Client: Which surface does this minibinder cover on its target, a YdhG-like domain-containing protein from Flavobacteriia?

Target sequence: MANPKARNTVEYISFSPKWESHFNAIHKVLQNTELEETIKWGAPCYTFKGKNLIGMVGFKNHCAVWFHKGALLKDDNDILINAQPGKTQMLRQIRYTENETVDTQLLENYISETIENEKG

Starting design: SKEQKKLRKELKKALKELEKIRKKVRKKKITAKELRKELMKVGLFKIDLSKAKDPEARELLEKVSKVFLEIAKYDDKVGEWYFSIFPKVDEQ

This is the structural model for those sequences.
């Protein structure tokens, strides 16, 4: 869930102990990219040249990595979810339940693809 | 400007509608399906929130987001809607 008191990603993770292991894994992958880390509206946001590209957020029953331009991803593994009715046509997410672990290689591939799409 | 006045009026209306929905949620007099349907009627999804530039419009936007987030705690799908709307406000 968004936390308006979170000032950075490490602090956001500390407020979300249920998802700590998931978020640490996701954050570690993202730290190895050229994306700029920030907080927007109470959740971690990773930007490329000032534009939102990746988000990370926890909910009651799942957490997610959000791809702001996810519609442009090939998604050969068919794992992206479009959970946003109506207005947003590009937003996609990878979801994790509490019992799932983050496949960091798979996540790295998706993140690298979306970064290359922005360059290109 | 006239555009900012119109935006502020729309945000005030949305805020009042969200406050009514929050009351129903707190009383548990609304299902998740009904909640989603009522939220779509608020019209918040039809407002270009990135146009909120003056301090009063930004303050209203902050209040709207706070009430929306309180509602979102009761339903994960509404929580996902929050993240489809508000982070884009500050995109350059």
């Amino acid at each position: 869930m968004a936390n308006p008191k979170a000032r950075n990603t490490v602090e956001y993770i500390s407020f979300s102990p249920k998802w700590e292991s998931h978020f640490n894994a996701i954050h570690k992958v993202l730290q190895n990219t050229e994306l700029e880390e920030t907080i927007k509206w109470g959740a971690p946001c990773y930007t490329f040249k000032g534009k939102n590209l990746i988000g990370m957020v926890g909910f009651k029953n799942h957490c997610a990595v959000w791809f702001h331009k996810g519609a442009l991803l090939k998604d050969d593994n068919d794992i992206l979810i479009n959970a946003q009715p109506g207005k947003t046509q590009m937003l996609r997410q990878i979801r994790y339940t509490e019992n799932e672990t983050v496949d960091t290689q798979l996540l790295e591939n998706y993140i690298s693809e979306t970064i290359e799409n922005e360059k290109g | 400007s006239k555009e900012q006045k119109k935006l502020r009026k729309e945000l005030k209306k949305a805020l009042k509608e969200l406050e009514k929905i929050r009351k129903k949620v707190r009383k548990k007099k609304i299902t998740a399906k009904e909640l989603r349907k009522e939220l779509m009627k608020v019209g918040l999804f039809k407002i270009d929130l990135s146009k909120a530039k003056d301090p009063e419009a930004r303050e209203l936007l902050e209040k709207v987001s706070k009430v929306f987030l309180e509602i979102a705690k009761y339903d994960d799908k509404v929580g996902e809607w929050y993240f489809s709307i508000f982070p884009k406000v500050d995109e350059q």

Consultant: It covers the strands and loops around target W41, F59 and W66. Binder helices 3 and 4 flank W41, and helix 4 also lies across the other two rings. Structures and binding effects alike are predictions from evaluating computer-built interfaces, not measurements.

Client: What do the binder swaps K77Y, E80Q and F83Y do?

Consultant: Predicted affinity is lower, so the starting design stays. In helix 4, Q80 trades a salt bridge with target R95 for a hydrogen bond, Y83 loses target A2, V57 and F59, and position 77 has no steady partner. The binder shifts, perhaps because that greasy patch accommodates a hydroxyl poorly.

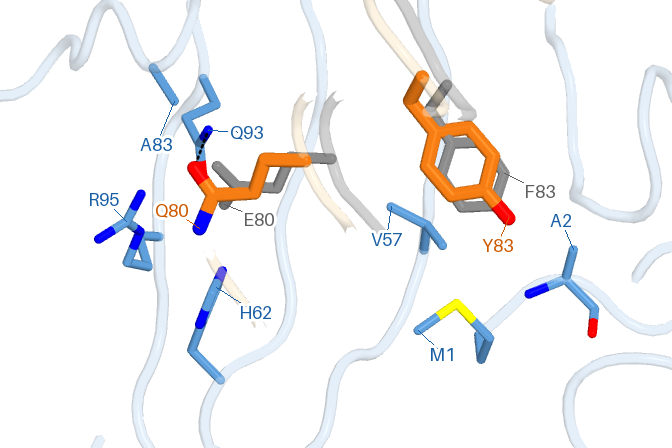
F83Y and E80Q with target V57, H62 and R95, showing old side chains in gray, new ones in orange and target residues in blue. These views use one predicted model apiece and draw its polar contacts as dashes; the text follows the consensus of the predictions, so the two can differ.

Client: And G79M, V89I and D90Y?

Consultant: This variant is expected to be a much weaker binder. Originally, G79 in helix 4 grazes target F59, while loop residues V89 and D90 engage target W41. The variant cannot be placed reliably, so its contacts offer no explanation.

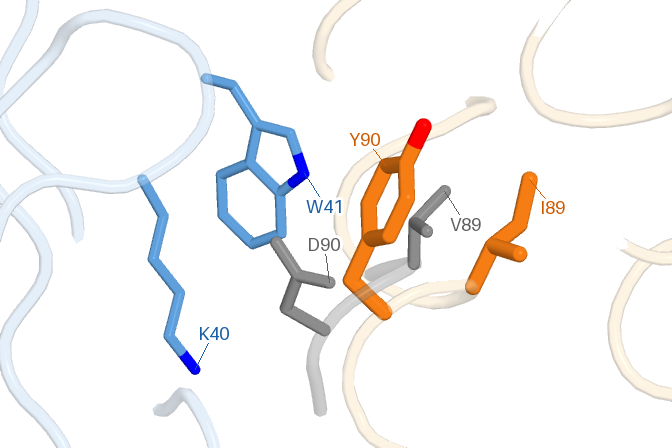
D90Y and V89I with target K40 and W41.

Client: What about M40E, Y74I and P87L?

Consultant: The modelled interface improves, making this the best design so far. In helix 4, proline's backbone bond to target N52 gives way to leucine resting against target W66 and H68, plausibly a good hydrophobic fit. E40 in helix 2 gains a salt bridge with target K87, I74 brushes target K60, and binder F45 now reaches target Q84 and K87. No single swap can take the credit.

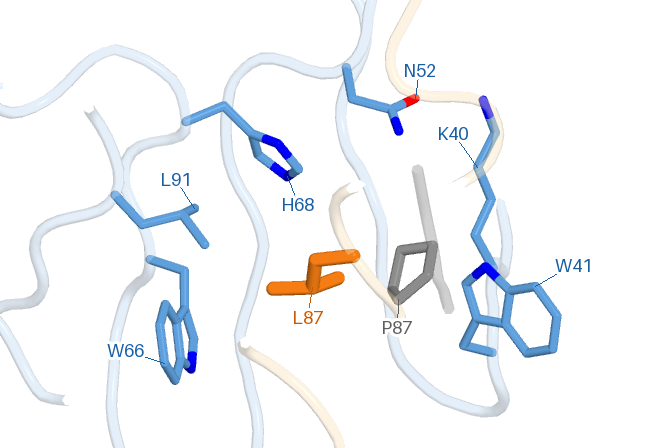
P87L with target N52, W66 and H68.

Client: How do Q4N, A32L and W81E fare on top of that?

Consultant: They are expected to enhance affinity and are carried forward. Binder positions 4 and 32 make no steady contact, and E81 in helix 4 largely gives up tryptophan's hold on target Q84. Binder F45 gains target T88 and binder E91 gains target H68, but binder Y82 loses contacts, so the cause is unclear.

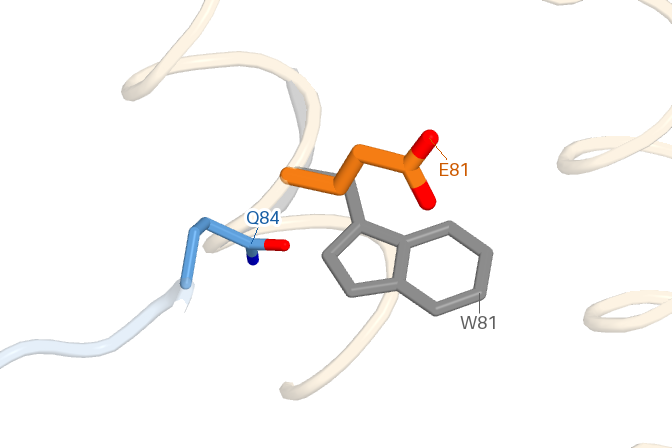
W81E with target Q84.

Client: What happens with L69E, E80T and Y82L?

Consultant: The modelled interface deteriorates sharply. E69 in helix 3 leaves target M1, A2 and P4, L82 loses tyrosine's light contacts, and the binder shifts. T80 retains only target W66 and is probably too short to reach target H62, Q93 and R95.

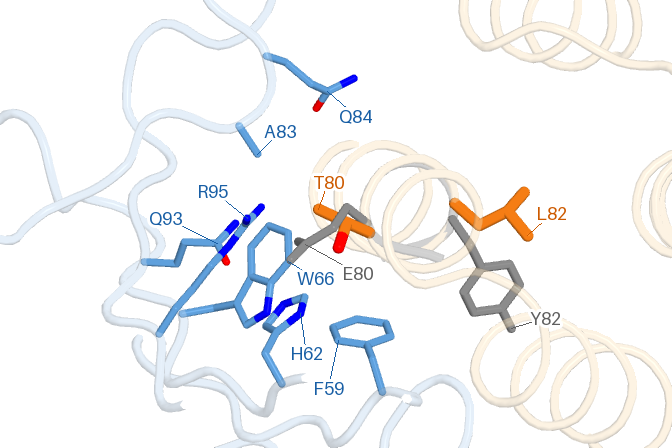
E80T and Y82L with target H62, W66, Q93 and R95.

Client: And D76N, E81L, F83Y and S84R?

Consultant: Predicted affinity is far lower. All sit in helix 4. N76 loses the hydrogen bonds to target N61, and Y83 again loses target A2 and F59. L81 only skims target Q84, and a new hydrogen bond from R84 to that residue apparently cannot compensate.

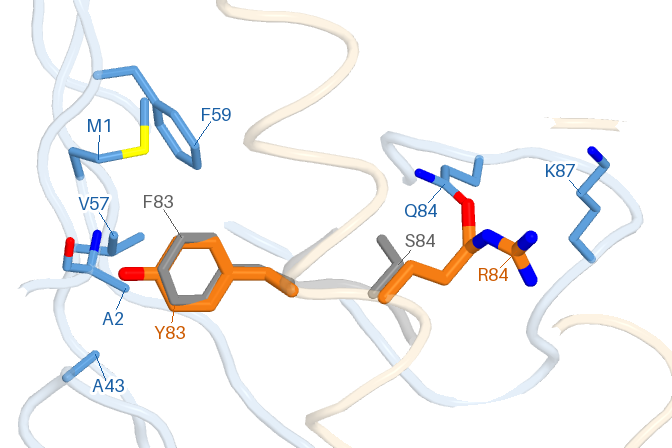
F83Y and S84R with target A2, F59 and Q84.

Client: How about E80F, L87A and D90S?

Consultant: These are predicted to be severely damaging. F80 still lies against target F59 and W66, but its ring cannot supply glutamate's hydrogen bonds or salt bridge. The small A87 touches target L91 instead of W66, and S90 bonds to target N52 instead of K40.

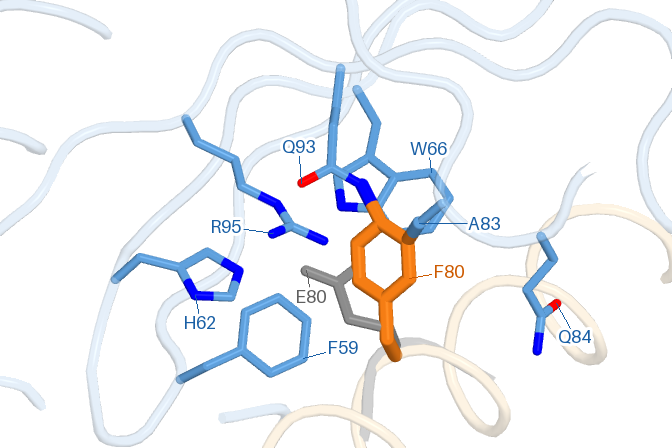
E80F with target F59, H62, W66 and R95.

Client: What of K33E, L39I, L69A and Q92N?

Consultant: They are predicted to be advantageous and join the best design so far. A69 gives up leucine's packing at the target's N-terminus, positions 33 and 39 in helix 2 have no steady partners, and N92 stays peripheral. Binder I74 and Y82 gain hydrogen bonds to target K60 and W41, respectively, so the smaller alanine may let its neighbours settle.

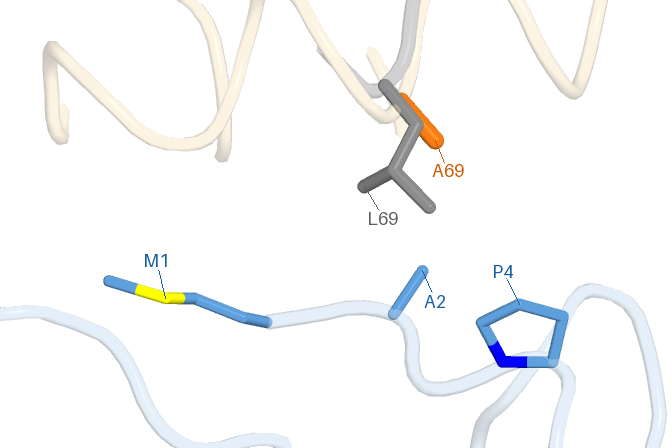
L69A with target M1, A2 and P4.

Client: And L32A, I74Y and L87P?

Consultant: Restoring these starting residues is expected to reduce affinity greatly. P87 keeps the backbone bond to target N52 but loses target W66 and H68, while Y74 loses the bond to target K60. Binder position 32 has no steady contact either way, so the other two probably matter more.

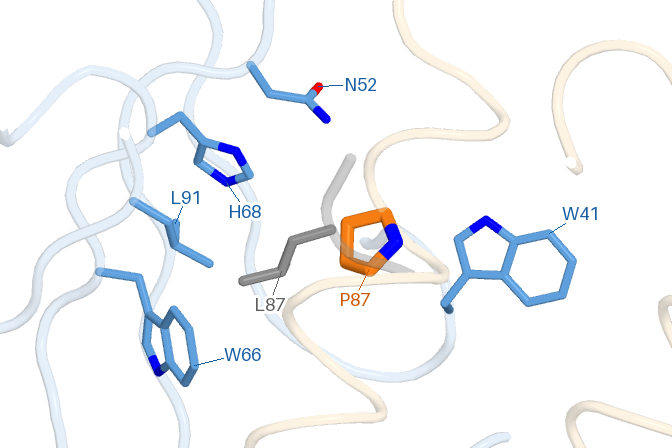
L87P with target N52, W66 and H68.

Client: What do G79I, S84V, L87V and E91R give?

Consultant: The modelled interface deteriorates. In helix 4, I79 gains packing against target M1 and F59, and V84 against target W66 and T88. However, V87 loses target W66 and N52, and loop residue R91 lets go of target N52 and H68. The extra hydrophobic contact apparently does not repay those losses.

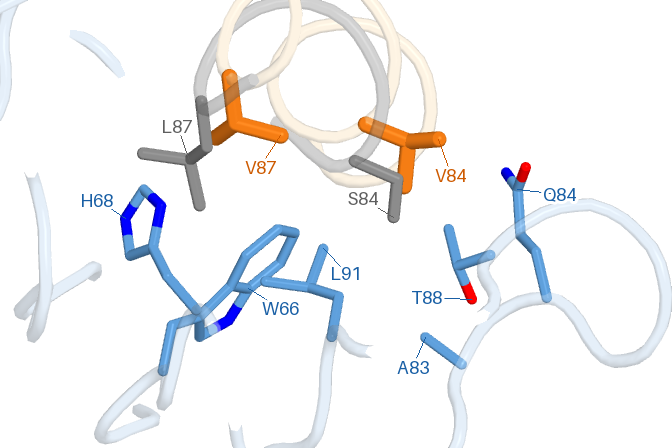
S84V and L87V with target W66, H68, Q84 and T88.

Client: And I74L, V78A, E81I and L87V?

Consultant: This variant is expected to be a weaker binder. Contacts hardly change at binder positions 74, 78 and 81. V87 keeps target H68 but exchanges target W66 for L91, suggesting that valine lacks leucine's reach.

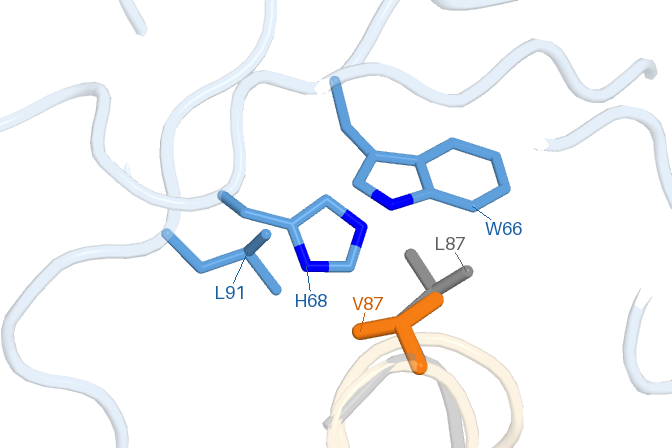
L87V with target W66, H68 and L91.

Client: How do K77L, E80Q and F83A fare?

Consultant: They are predicted to be tolerated, with about the same affinity, and are not carried forward. Q80 loses the salt bridge but still hydrogen-bonds to target H62 and Q93. A83 keeps only target F59 and W66, and L77 has no steady partner. Neither the charge at 80 nor the ring at 83 appears essential here.

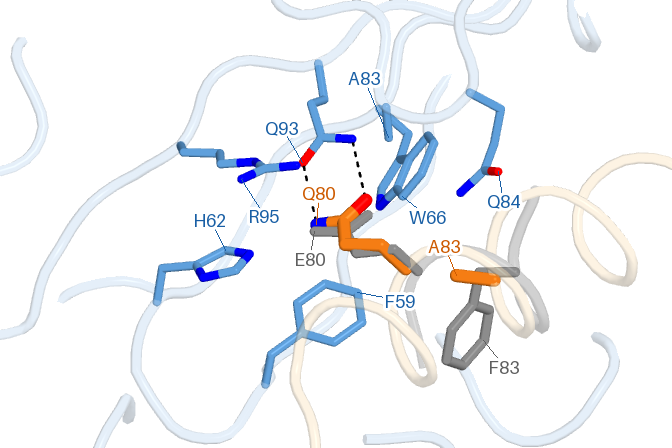
E80Q and F83A with target F59, H62, W66 and Q93.

Client: What about E40K, F45Y, L61S and F86Y?

Consultant: Predicted affinity is much lower. The binder's new K40 sits near target K87, where like charges probably repel, and loop residue Y45 loses target Q84 and T88. Y86 still holds target W41, but S61 and its helix 3 neighbours E62 and S65 all release it.

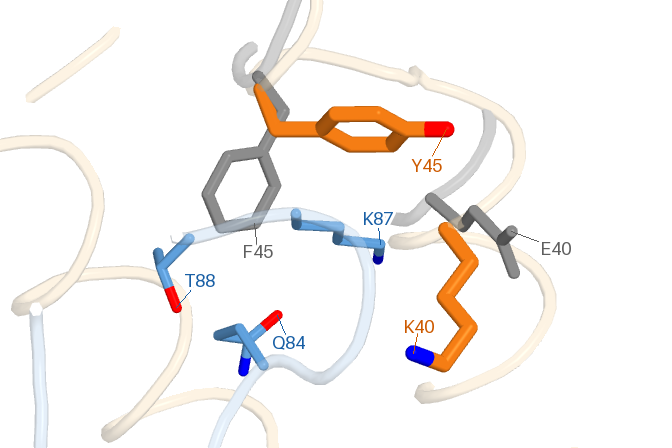
F45Y and E40K with target Q84, K87 and T88.

Client: And L61W, D76L and N92E?

Consultant: The combination is predicted to be highly damaging. No dependable arrangement emerges, so any explanation is tentative. Leucine cannot reproduce the side-chain hydrogen bonds from binder D76 to target K60 and N61, and tryptophan might crowd target W41. Binder N92 has only a glancing contact to lose.

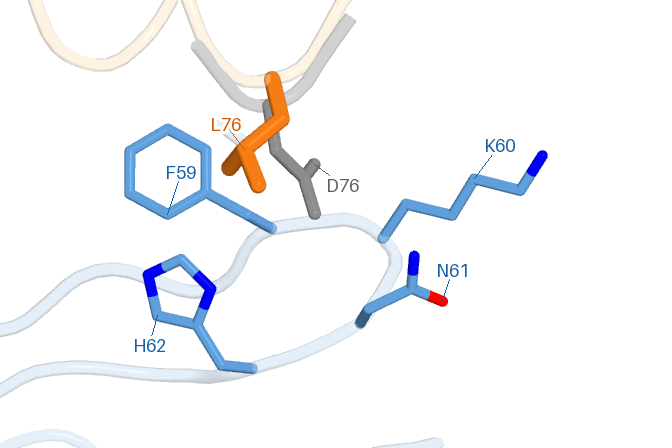
D76L with target F59, K60, N61 and H62.

Client: What comes of E80L, L87R and D90G?

Consultant: The modelled interface deteriorates greatly. L80 keeps its packing against target F59 and W66 but loses the polar bonds to target H62, Q93 and R95. R87 leaves target W66, and a backbone bond from G90 to target K40 seems insufficient to offset these losses.

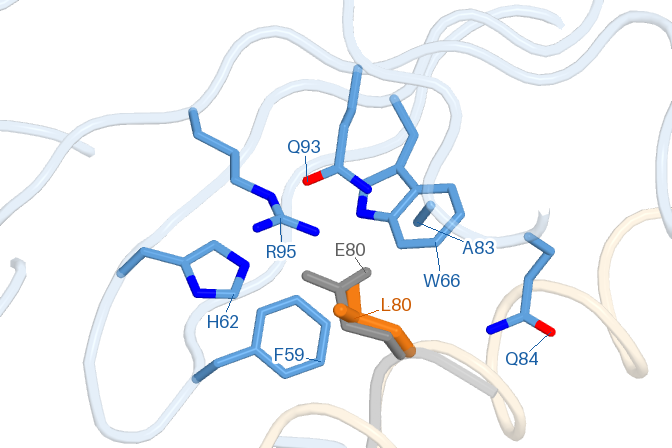
E80L with target H62, W66, Q93 and R95.

Client: How about K73P, F86M and V89A?

Consultant: They are expected to reduce affinity. P73 still touches target M1, though proline may strain helix 3. M86 keeps target W41, but the shorter A89 loses it, and backbone bonds from binder L87 and E91 to target N52 disappear.

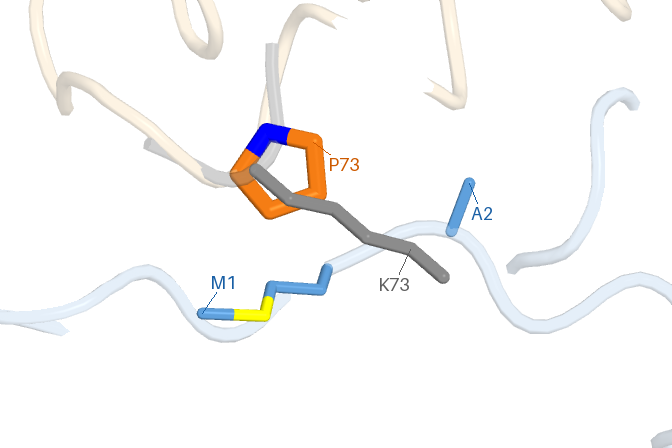
K73P with target M1 and A2.

Client: And F45T, L61E, E62N and L87T?

Consultant: This variant is expected to be a far weaker binder. T45 loses target Q84, K87 and T88, E61 and N62 largely withdraw from target W41, and T87 loses target W66 and N52. Polar replacements probably strip away useful packing at several sites at once.

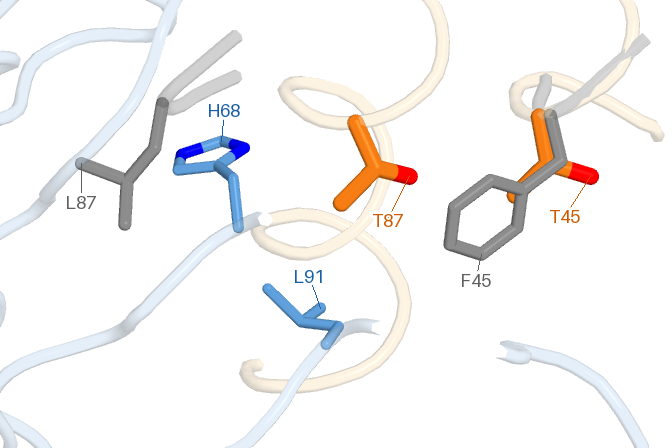
L87T and F45T with target H68 and L91, the old binder laid onto the new pose.

Client: Which design is best overall?

Consultant: The one combining Q4N, A32L, K33E, L39I, M40E, L69A, Y74I, W81E, P87L and Q92N. Its predicted affinity is far higher than the starting design's, and its interface is modelled with confidence.

Final design: SKENKKLRKELKKALKELEKIRKKVRKKKITLEELRKEIEKVGLFKIDLSKAKDPEARELLEKVSKVFAEIAKIDDKVGEEYFSIFLKVDEN

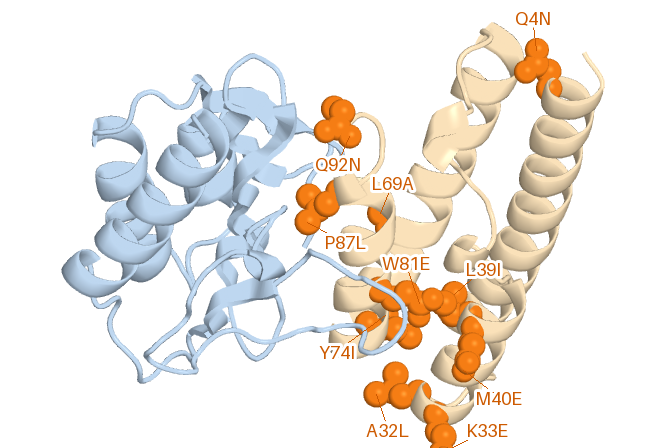
The final complex, with the target pale blue, the binder pale orange and side chains that differ from the start as orange spheres.

Client: So what does this target want from a binder?

Consultant: Because the swaps come in groups, each preference is an inference. The predictions favor leucine at binder position 87, spanning target W66 and H68, and phenylalanine at 45, against target Q84, K87 and T88. They also favor enclosing target W41 with the binder's hydrophobic L61, F86 and V89, supported by E62 and S65.

Among the binder's polar residues, they favor D76 bonding to target K60 and N61, E91 bonding to target N52 and H68, and glutamate at 80 reaching target H62, Q93 and R95, although glutamine is tolerated there in one combination. Binder position 69 can be small, and 83 accepts phenylalanine or, in that same combination, alanine.

On the binder, the predictions argue against tyrosine at 83, short or purely hydrophobic side chains at 80, polar residues at 61, replacing the leucine at 87, and a positive charge facing target K87.